# Fitting a minibinder to a DUF4376 domain-containing protein

How does a small protein grip a surface that is partly greasy and partly charged? This site, on a DUF4376 domain-containing protein from Nitrobacteraceae, combines a largely nonpolar stretch of helix with an arginine at one end and a loop containing aspartates at the other, with tryptophans nearby. A binder must cover the nonpolar surface while leaving the polar groups partners or access to water. All structures and binding effects here come from computer modelling, and none has been measured.

Target sequence: MHKYQLTTTDAVIRIVDGAQIPNDPANRDRAEYEAWLAAGGVPDAYVAPQIDLVAYAADQRWRKETRGIEIAGVPVATDDRSKQMIIGARLAANYDPDWSTQWVGADGSIYPIDATAIVAISDTVQAHVNDCFTTYAVVKADIDAGTITTTAEIDAAFAA

Starting binder, 74 residues: GPLNPAEEREAKRAFNRLYSMILNPDSSDAEIDAFFDELMERYKDAERAMKFLREMAQVFEADKPWRARYRAAQ

Predicted starting complex, target first:
Amino acid sequence: MHKYQLTTTDAVIRIVDGAQIPNDPANRDRAEYEAWLAAGGVPDAYVAPQIDLVAYAADQRWRKETRGIEIAGVPVATDDRSKQMIIGARLAANYDPDWSTQWVGADGSIYPIDATAIVAISDTVQAHVNDCFTTYAVVKADIDAGTITTTAEIDAAFAA
Amino acid sequence: GPLNPAEEREAKRAFNRLYSMILNPDSSDAEIDAFFDELMERYKDAERAMKFLREMAQVFEADKPWRARYRAAQ
């Protein structure tokens, strides 16, 4: 009974080898499928790809975390490398209160940043990351409980 | 022991250079590692400077796995 599976089109999948069989009467595999139907065969229903909702939520958390944030008019990149650079700069500023630099913003512009500013930027970036993970924790709990069952619900949680 | 004012100024300059080398995509891992080793030896008896160097190495551990050895030396 598990010989063929329907798709979202008029093509069918032969389960034994995964061959996609077009709806073409000249195709030998199609003729075989049609004969099997005529003999009372019942193809398996289409099954959409299974989405791992927790993995989807983790990806949405990552996308929000890394898309950058604006801090006091400075567009700050928040990709992994930029976060490492921010932490490194904070360490330099902690060691030397007179530290300053010319910072390349996410828009490619140059911003003068001193020790006070980099500490504030670092704190704001850490709060942003923490907020992303706090949202993820709530979303994961709701997925595990069955209260969130769709990607649209996950998208809405990270849009807030 | 604690660095005197002239030694502190030198340390600040060296640490800014280290940070700039890490930022520069043209710096090789071997060049950065050699400078870390030099600074770790130079400041081995200066607690505040060593704290900075260990923390900096830890921050960049994931990007440059060879730096993990400085974290383990704590």
């Amino acid at each position: 009974m598990h010989k063929y599976q329907l798709t979202t089109t008029d093509a069918v999948i032969r389960i034994v080898d995964g061959a996609q069989i077009p709806n073409d009467p000249a195709n030998r595999d199609r003729a075989e499928y049609e004969a099997w139907l005529a003999a009372g065969g019942v193809p398996d229903a289409y099954v959409a790809p299974q989405i791992d909702l927790v993995a989807y939520a983790a990806d949405q958390r990552w996308r929000k975390e890394t898309r950058g944030i604006e801090i006091a008019g400075v567009p700050v990149a928040t990709d992994d490398r930029s976060k490492q650079m921010i932490i490194g700069a904070r360490l330099a500023a902690n060691y030397d209160p007179d530290w300053s630099t010319q910072w390349v913003g996410a828009d490619g512009s140059i911003y003068p940043i001193d020790a006070t500013a980099i500490v504030a930027i670092s704190d704001t970036v850490q709060a942003h990351v923490n907020d992303c993970f706090t949202t993820y924790a709530v979303v994961k709990a709701d997925i595990d409980a069955g209260t969130i069952t769709t990607t649209a619900e996950i998208d809405a949680a990270f849009a807030a | 022991g604690p660095l005197n004012p002239a030694e502190e100024r030198e340390a600040k300059r060296a640490f800014n250079r280290l940070y700039s080398m890490i930022l520069n995509p043209d710096s090789s891992d071997a060049e950065i590692d050699a400078f870390f080793d030099e600074l770790m030896e130079r400041y081995k008896d200066a607690e505040r400077a060593m704290k900075f160097l260990r923390e900096m190495a830890q921050v960049f551990e994931a990007d440059k796995p060879w730096r993990a050895r400085y974290r383990a030396a704590q």

The binder meets the site with its first and third helices. Each step alters the working design, the best so far, and is compared with it. Changes are always to the binder, and the partners they contact belong to the target.

## p.Asn16His

What does an imidazole ring do at this position in helix 1? Computed binding goes up, and His16 enters the working design. Asn16 only grazes the target's Trp99, whereas histidine rests against it, probably because a flat ring offers the indole more surface. The binder's Tyr19 also gains contact with Trp99, and its Phe52 with Ala92.

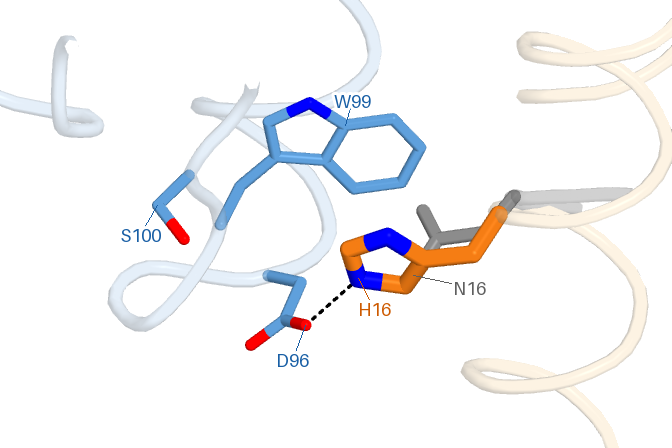
The p.Asn16His change beside target Asp96, Trp99 and Ser100, with the old side chain gray, the new one orange and target residues blue. Throughout, dashed lines are the polar contacts of just the one model drawn; the description keeps to bonds found in a majority of the models.

## p.Lys12Asn + p.Ala49Arg

What follows from a short amide in helix 1 and a long cation in helix 3? Computed binding drops sharply, and both are discarded. Lys12 lies against Tyr95 and forms a salt bridge with Asp96, while Ala49 only brushes Tyr95. The variant cannot be placed reliably, so lost reach at 12 and crowding at 49 are both conjectures.

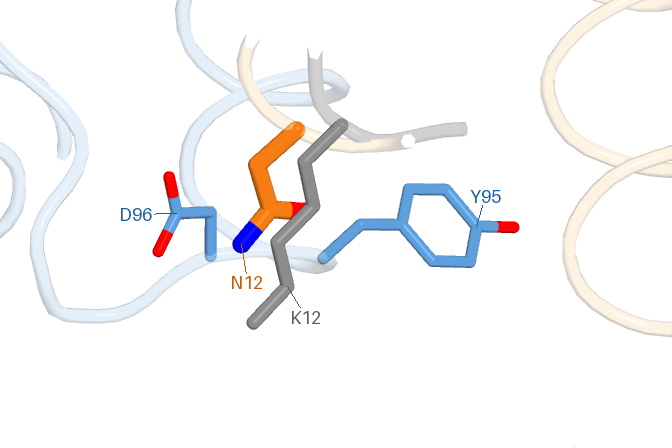
The p.Lys12Asn change with target Tyr95 and Asp96.

## p.Ala46Ser

Does a hydroxyl in a binder loop matter? Computed binding stays about level, and Ala46 remains. Neither residue keeps contact with the target, which plausibly explains the indifference.

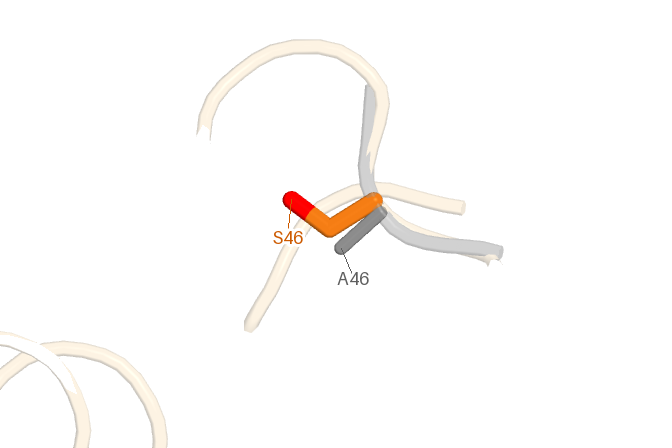
The p.Ala46Ser change, with no target residue near enough to draw.

## p.Lys12His

How does histidine compare with lysine here? It sends computed binding far down and is dropped. No dependable complex emerges, but this change comes alone, so position 12 clearly matters. A short, rigid ring probably cannot follow lysine's path along Tyr95 to Asp96.

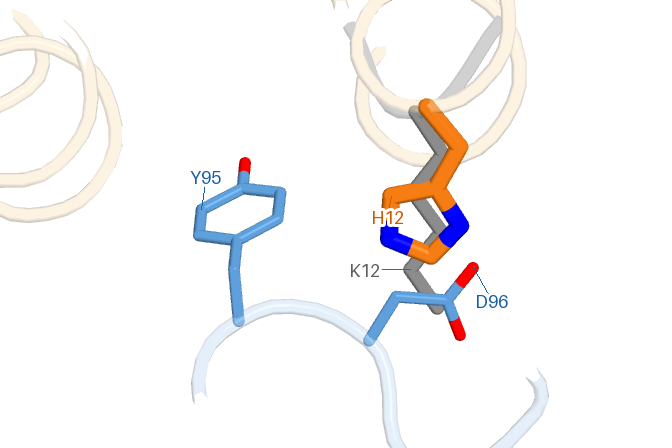
The p.Lys12His change with target Tyr95 and Asp96.

## p.His16Val + p.Arg48Tyr + p.Phe60Ile

What happens when all three interface residues are exchanged? Computed binding falls steeply, and none is kept. The changes remove the ring against Trp99, the arginine hydrogen-bonded to Tyr95's backbone, and the helix 3 phenyl covering Gln84, Met85 and Gly88. With the variant's placement uncertain, the blame cannot be divided.

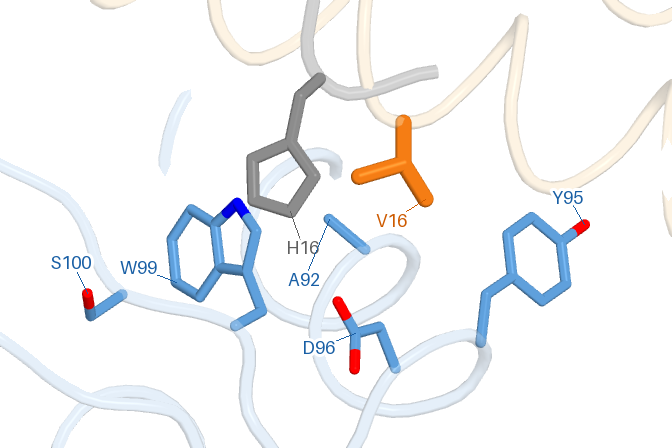
The p.His16Val change with target Ala92, Tyr95, Asp96, Trp99 and Ser100.

## p.Tyr19Lys + p.Arg48Asn

Where does lysine at 19 with asparagine at 48 lead? To a large fall in computed binding, so the working design stands. Tyr19 covers Met85, Gly88, Ala89 and Trp99, a nonpolar patch likely to be costly for a charged amine. Asparagine may also be too short to take over Arg48's bond to Tyr95. No trustworthy arrangement is available to test either idea.

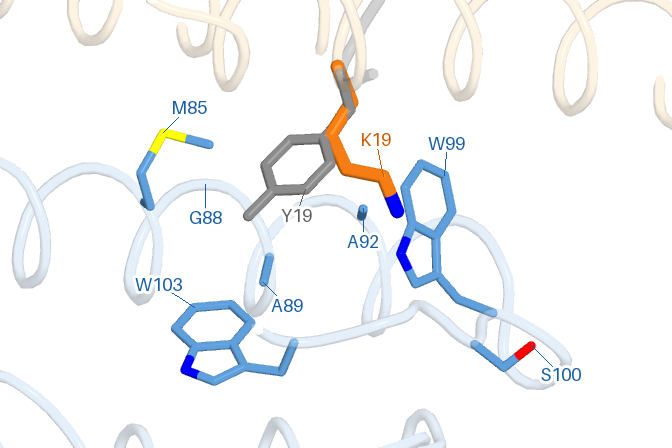
The p.Tyr19Lys change, with the variant laid onto the earlier design's pose, near target Met85, Gly88, Ala89 and Trp99.

## p.Tyr19Phe + p.Leu23Ser

What if helix 1 loses a hydroxyl at 19 and gains one at 23? Computed binding rises, and both changes are adopted. Phe19 gives up tyrosine's hydrogen bond to the Met85 backbone but covers the same patch. Ser23 touches Met85 as leucine did, and the binder's His16 gains a hydrogen bond to the Ser100 backbone. A plain phenyl may suit this nonpolar spot, though the pair shares the credit.

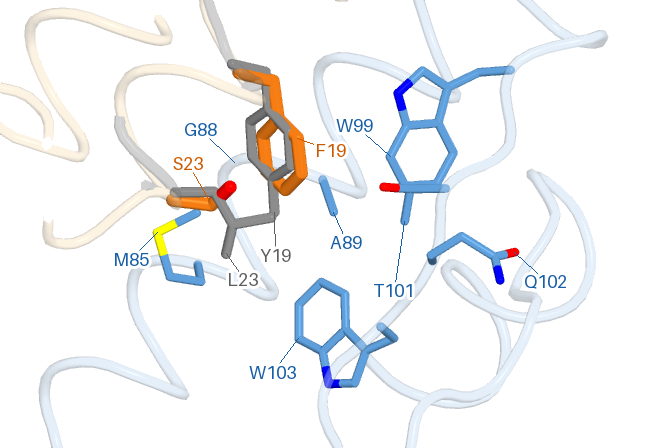
The p.Tyr19Phe and p.Leu23Ser changes near target Met85, Gly88, Ala89, Trp99 and Trp103.

## p.Ser23Leu

What does restoring leucine alone do? Computed binding goes down, so Ser23 stays. Either residue touches Met85, but with leucine the binder's Phe19 loses its own contact there. In this version of the binder, the larger side chain may disturb how its neighbour sits. Serine therefore seems to have contributed to the previous gain.

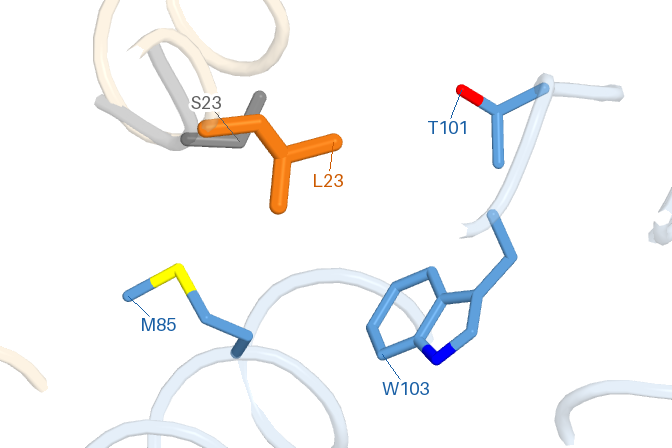
The p.Ser23Leu change with target Met85, Thr101 and Trp103.

## p.Lys12Arg + p.Tyr70Arg

How does an arginine in each contact helix fare? Computed binding goes up, and both join the working design. Arg12 keeps lysine's contacts with Tyr95 and Asp96 and extends the salt bridging to Asp98, as a broad guanidinium group can. Position 70 has no lasting target contact either way, making Arg12 the likelier cause, though it is not isolated.

Other binder residues shift too. Phe19 reaches Trp103 and Ser23 forms a backbone hydrogen bond with Arg81, while Val59 loses its bond to Gln84 and Phe60 leaves Gln84 and Met85.

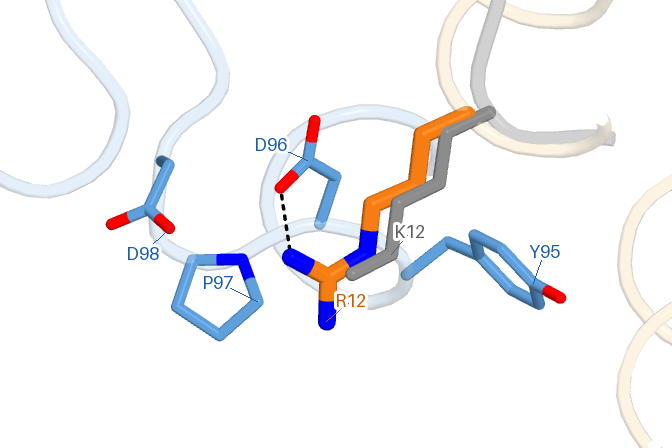
The p.Lys12Arg change with target Tyr95, Asp96, Pro97 and Asp98.

## p.Ser23Leu + p.Ala57Lys + p.Ala62Val

How does leucine behave alongside two changes in helix 3? Computed binding climbs, and all three are carried forward. Leu23 keeps the backbone bond to Arg81 and lies against Met85 and Trp103. Val62 settles against Gln84, which alanine scarcely reached, while position 57 stays clear of the target. The binder's Val59 regains its bond to Gln84, although His16 slips from Trp99 and Met56 from Leu91.

Added nonpolar contact may explain the gain. Since leucine alone lowered computed binding earlier, either its value depends on context or the accompanying changes outweigh its cost.

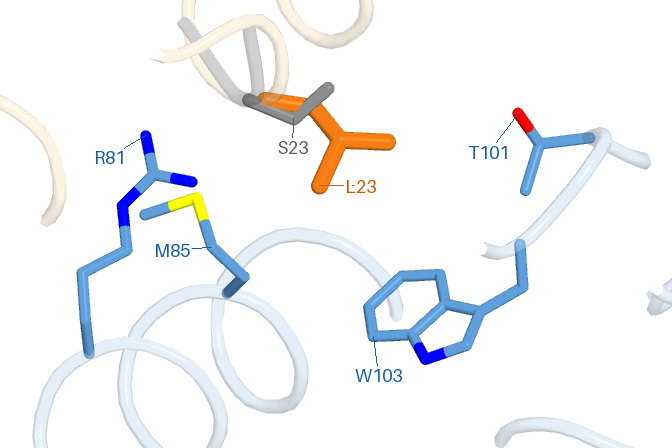
The p.Ser23Leu change with target Arg81, Met85, Thr101 and Trp103.

## p.Phe15Leu + p.Phe19Trp + p.Leu23Ile

What comes of reshaping three hydrophobic residues along helix 1? Computed binding declines, and the set is left behind. Leu15 still meets Tyr95, Ile23 keeps leucine's partners, and Trp19 adds Met85 to those of phenylalanine. These contacts do not explain the decline, and show that touching more residues need not mean a better fit.

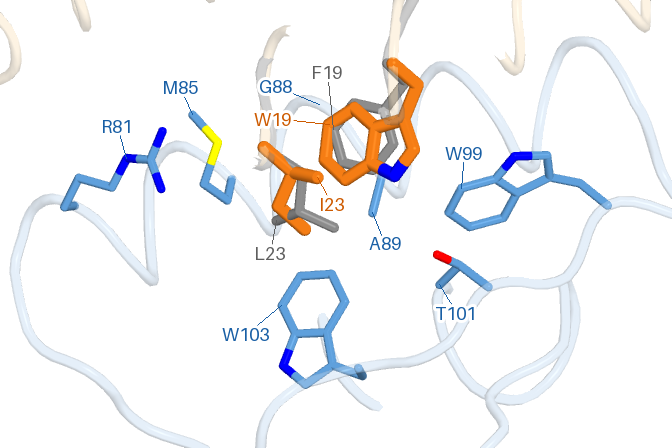
The p.Phe19Trp and p.Leu23Ile changes near target Arg81, Met85, Gly88, Ala89, Trp99 and Trp103.

## p.Leu23Gln + p.Ala49Trp

What is the effect of an amide at 23 and an indole at 49? Computed binding goes down a long way, and neither is retained. Gln23 keeps the backbone bond to Arg81 but loses Met85 and Trp103. Trp49 finds no stable partner, and the binder's Glu8 and Arg12 both lose Tyr95. Bulk at 49 may disturb that end of the interface. Polarity alone is a poor explanation at 23, where serine served earlier.

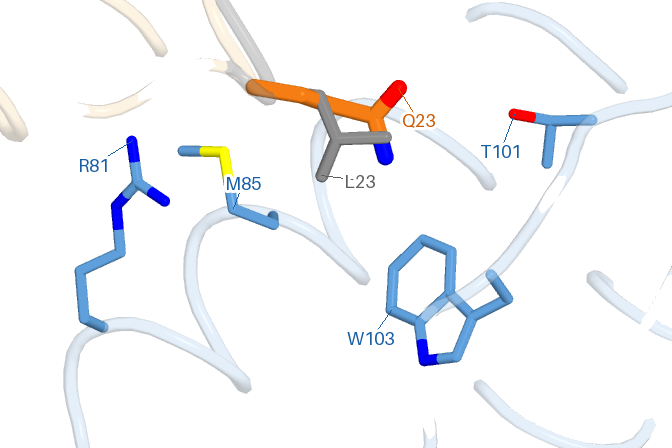
The p.Leu23Gln change with target Arg81, Met85, Thr101 and Trp103.

## p.Ile22His + p.Ala49Val

What about histidine in helix 1 with valine in helix 3? The pair pulls computed binding far down and is rejected. Ile22 lies against Met85 and makes a backbone hydrogen bond with Arg81, while Ala49 sits just beside Tyr95. A polar ring may suit methionine poorly, or valine may crowd its surroundings, but the complex is too uncertain to say.

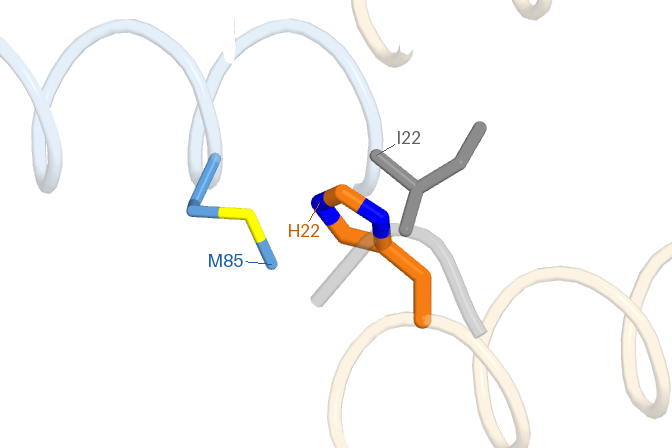
The p.Ile22His change with target Met85.

## p.Val59Asn + p.Asp63Tyr

How does helix 3 respond to asparagine and tyrosine? Computed binding falls heavily, leaving the working design as it is. Asn59 still hydrogen-bonds to Gln84 but trades valine's Gly88 contact for Ile87. Tyr63 lies against Arg81, Gln84 and Met85, yet cannot replace aspartate's salt bridge with Arg81. The binder's Ile22 also loses its bond to that arginine. Leaving Arg81 less well paired is a plausible cost, as is putting an amide against nonpolar surface.

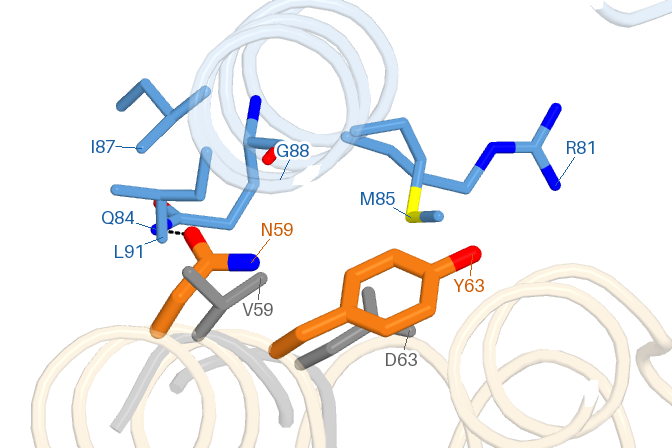
The p.Val59Asn and p.Asp63Tyr changes near target Arg81, Gln84, Met85, Ile87 and Gly88.

## p.Phe15Met + p.Phe19Tyr + p.Val59His

What happens when tyrosine returns with methionine and histidine? Computed binding goes down markedly, and all three are set aside. Met15 keeps contact with Tyr95. Tyr19 hydrogen-bonds to the backbone of Met85 and Ala89 but loses Trp99 and Trp103, while His59 loses valine's bond to Gln84 and its Gly88 contact. Elsewhere, the binder's Glu8 leaves Tyr95 and its Arg12 leaves Asp98. The new hydrogen bonds apparently cannot offset these losses.

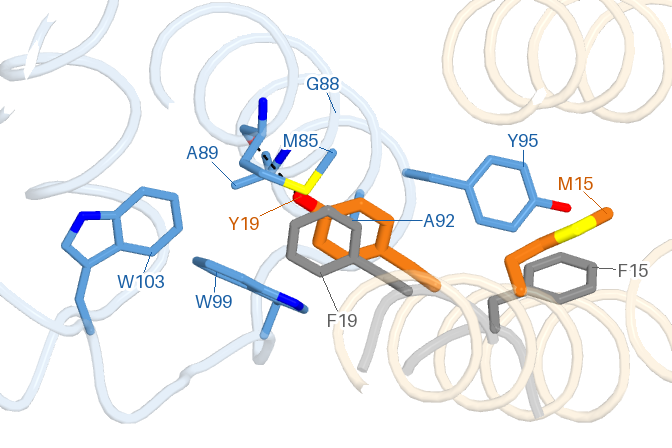
The p.Phe19Tyr and p.Phe15Met changes near target Met85, Gly88, Ala89, Tyr95, Trp99 and Trp103.

## p.Arg12Gln + p.Glu55Asp

What results from neutralizing position 12 and shortening the acid at 55 in helix 3? Computed binding hardly moves, and the working design is unchanged. Gln12 forfeits the salt bridges but still lies along Tyr95 and Asp96. Asp55 touches Leu91 as glutamate does, and the binder's His16 regains Trp99. Given the earlier histidine result, length and flexibility at 12 seem to matter more than charge.

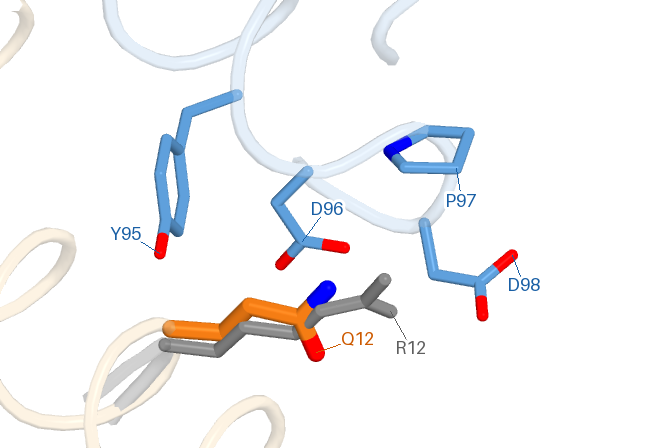
The p.Arg12Gln change with target Tyr95, Asp96, Pro97 and Asp98.

## p.Glu8Arg + p.Arg12His + p.Asn24Pro

What if helix 1 carries its arginine a turn earlier, with histidine at 12 and proline in the following loop? Computed binding plunges, and the changes are not taken up. The binder sits differently on the target. Arg8 forms a salt bridge with Asp96 in place of glutamate's hydrogen bond to Tyr95, His12 holds no partner, and Pro24 loses asparagine's faint contact with Arg81. Histidine at 12 is a suspect, having been costly on its own.

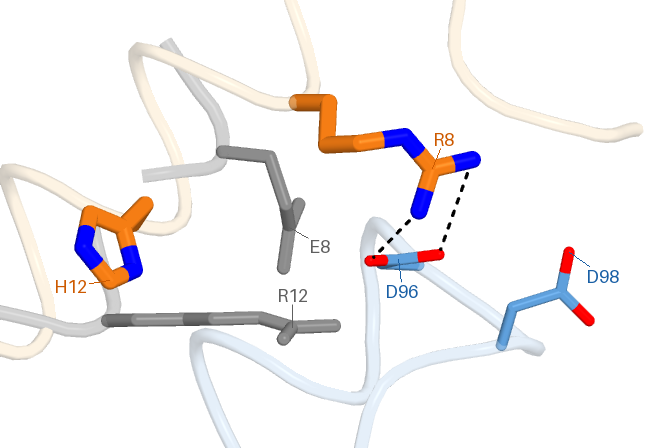
The p.Arg12His and p.Glu8Arg changes near target Asp96 and Asp98, with the old binder laid onto the new pose.

## p.Glu8Asp + p.Phe15Met + p.Glu55Lys

How do a shorter acid, a flexible hydrophobe and a charge reversal combine? Computed binding holds roughly steady, so the working design stays. Asp8 loses Tyr95 and the binder's Arg12 loses Asp98, but Met15 still meets Tyr95 and Lys55 still meets Leu91. New contacts from His16 to Trp99, Phe19 to Ala92 and Met56 to Leu91 may compensate. Methionine's tolerance here suggests that the earlier fall involving it owed more to positions 19 or 59.

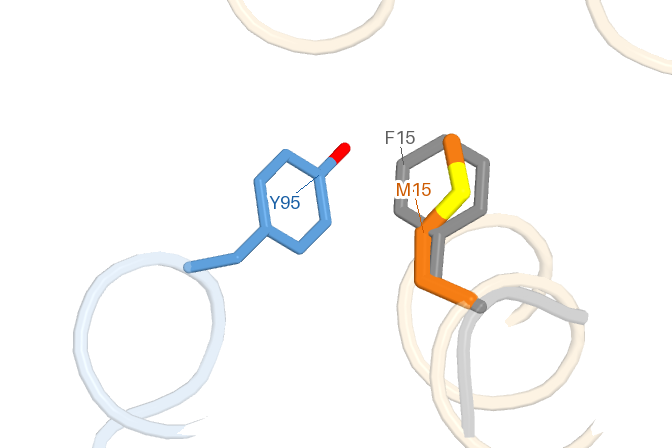
The p.Phe15Met change with target Tyr95.

## The resulting design

The best design carries p.Lys12Arg + p.Asn16His + p.Tyr19Phe + p.Ala57Lys + p.Ala62Val + p.Tyr70Arg, with position 23 back at leucine. Its computed binding is far above that of the start, and its interface is predicted with confidence.

Its sequence: GPLNPAEEREARRAFHRLFSMILNPDSSDAEIDAFFDELMERYKDAERAMKFLREMKQVFEVDKPWRARRRAAQ

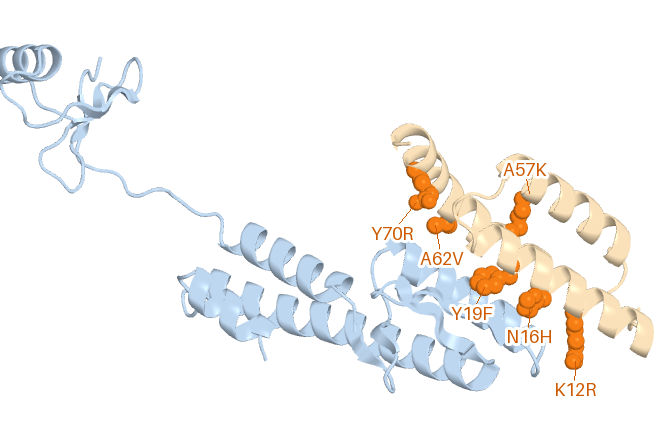
The whole final complex, with the target pale blue, the binder pale orange and side chains that differ from the start as orange spheres.

## What this target wants

The predictions favor nonpolar cover in the middle of the site. The binder's Phe19 spans the target's Gly88, Ala89, Trp99 and Trp103, Ile22 and Leu23 meet Met85, and Val59 and Val62 sit against Gln84. The preference at 23 depends on context, with serine ahead in an earlier design.

Around the target's Tyr95, they favor hydrophobes at binder positions 15 and 52, Arg48 bonded to the backbone, and a long, flexible side chain at 12. Arginine there pairs with Asp96 and Asp98, although glutamine appears tolerated. His16 suits the edge by Trp99 and Ser100, and Asp63 supplies a countercharge for Arg81. Binder positions 8, 46 and 55 seem more forgiving.

The clearest thing to avoid is histidine at 12. With less certainty, because the changes came in groups, the predictions also disfavor lysine or tryptophan at 19, histidine at 22, anything larger than alanine at 49, polar residues at 59, and giving up Arg48 or Asp63.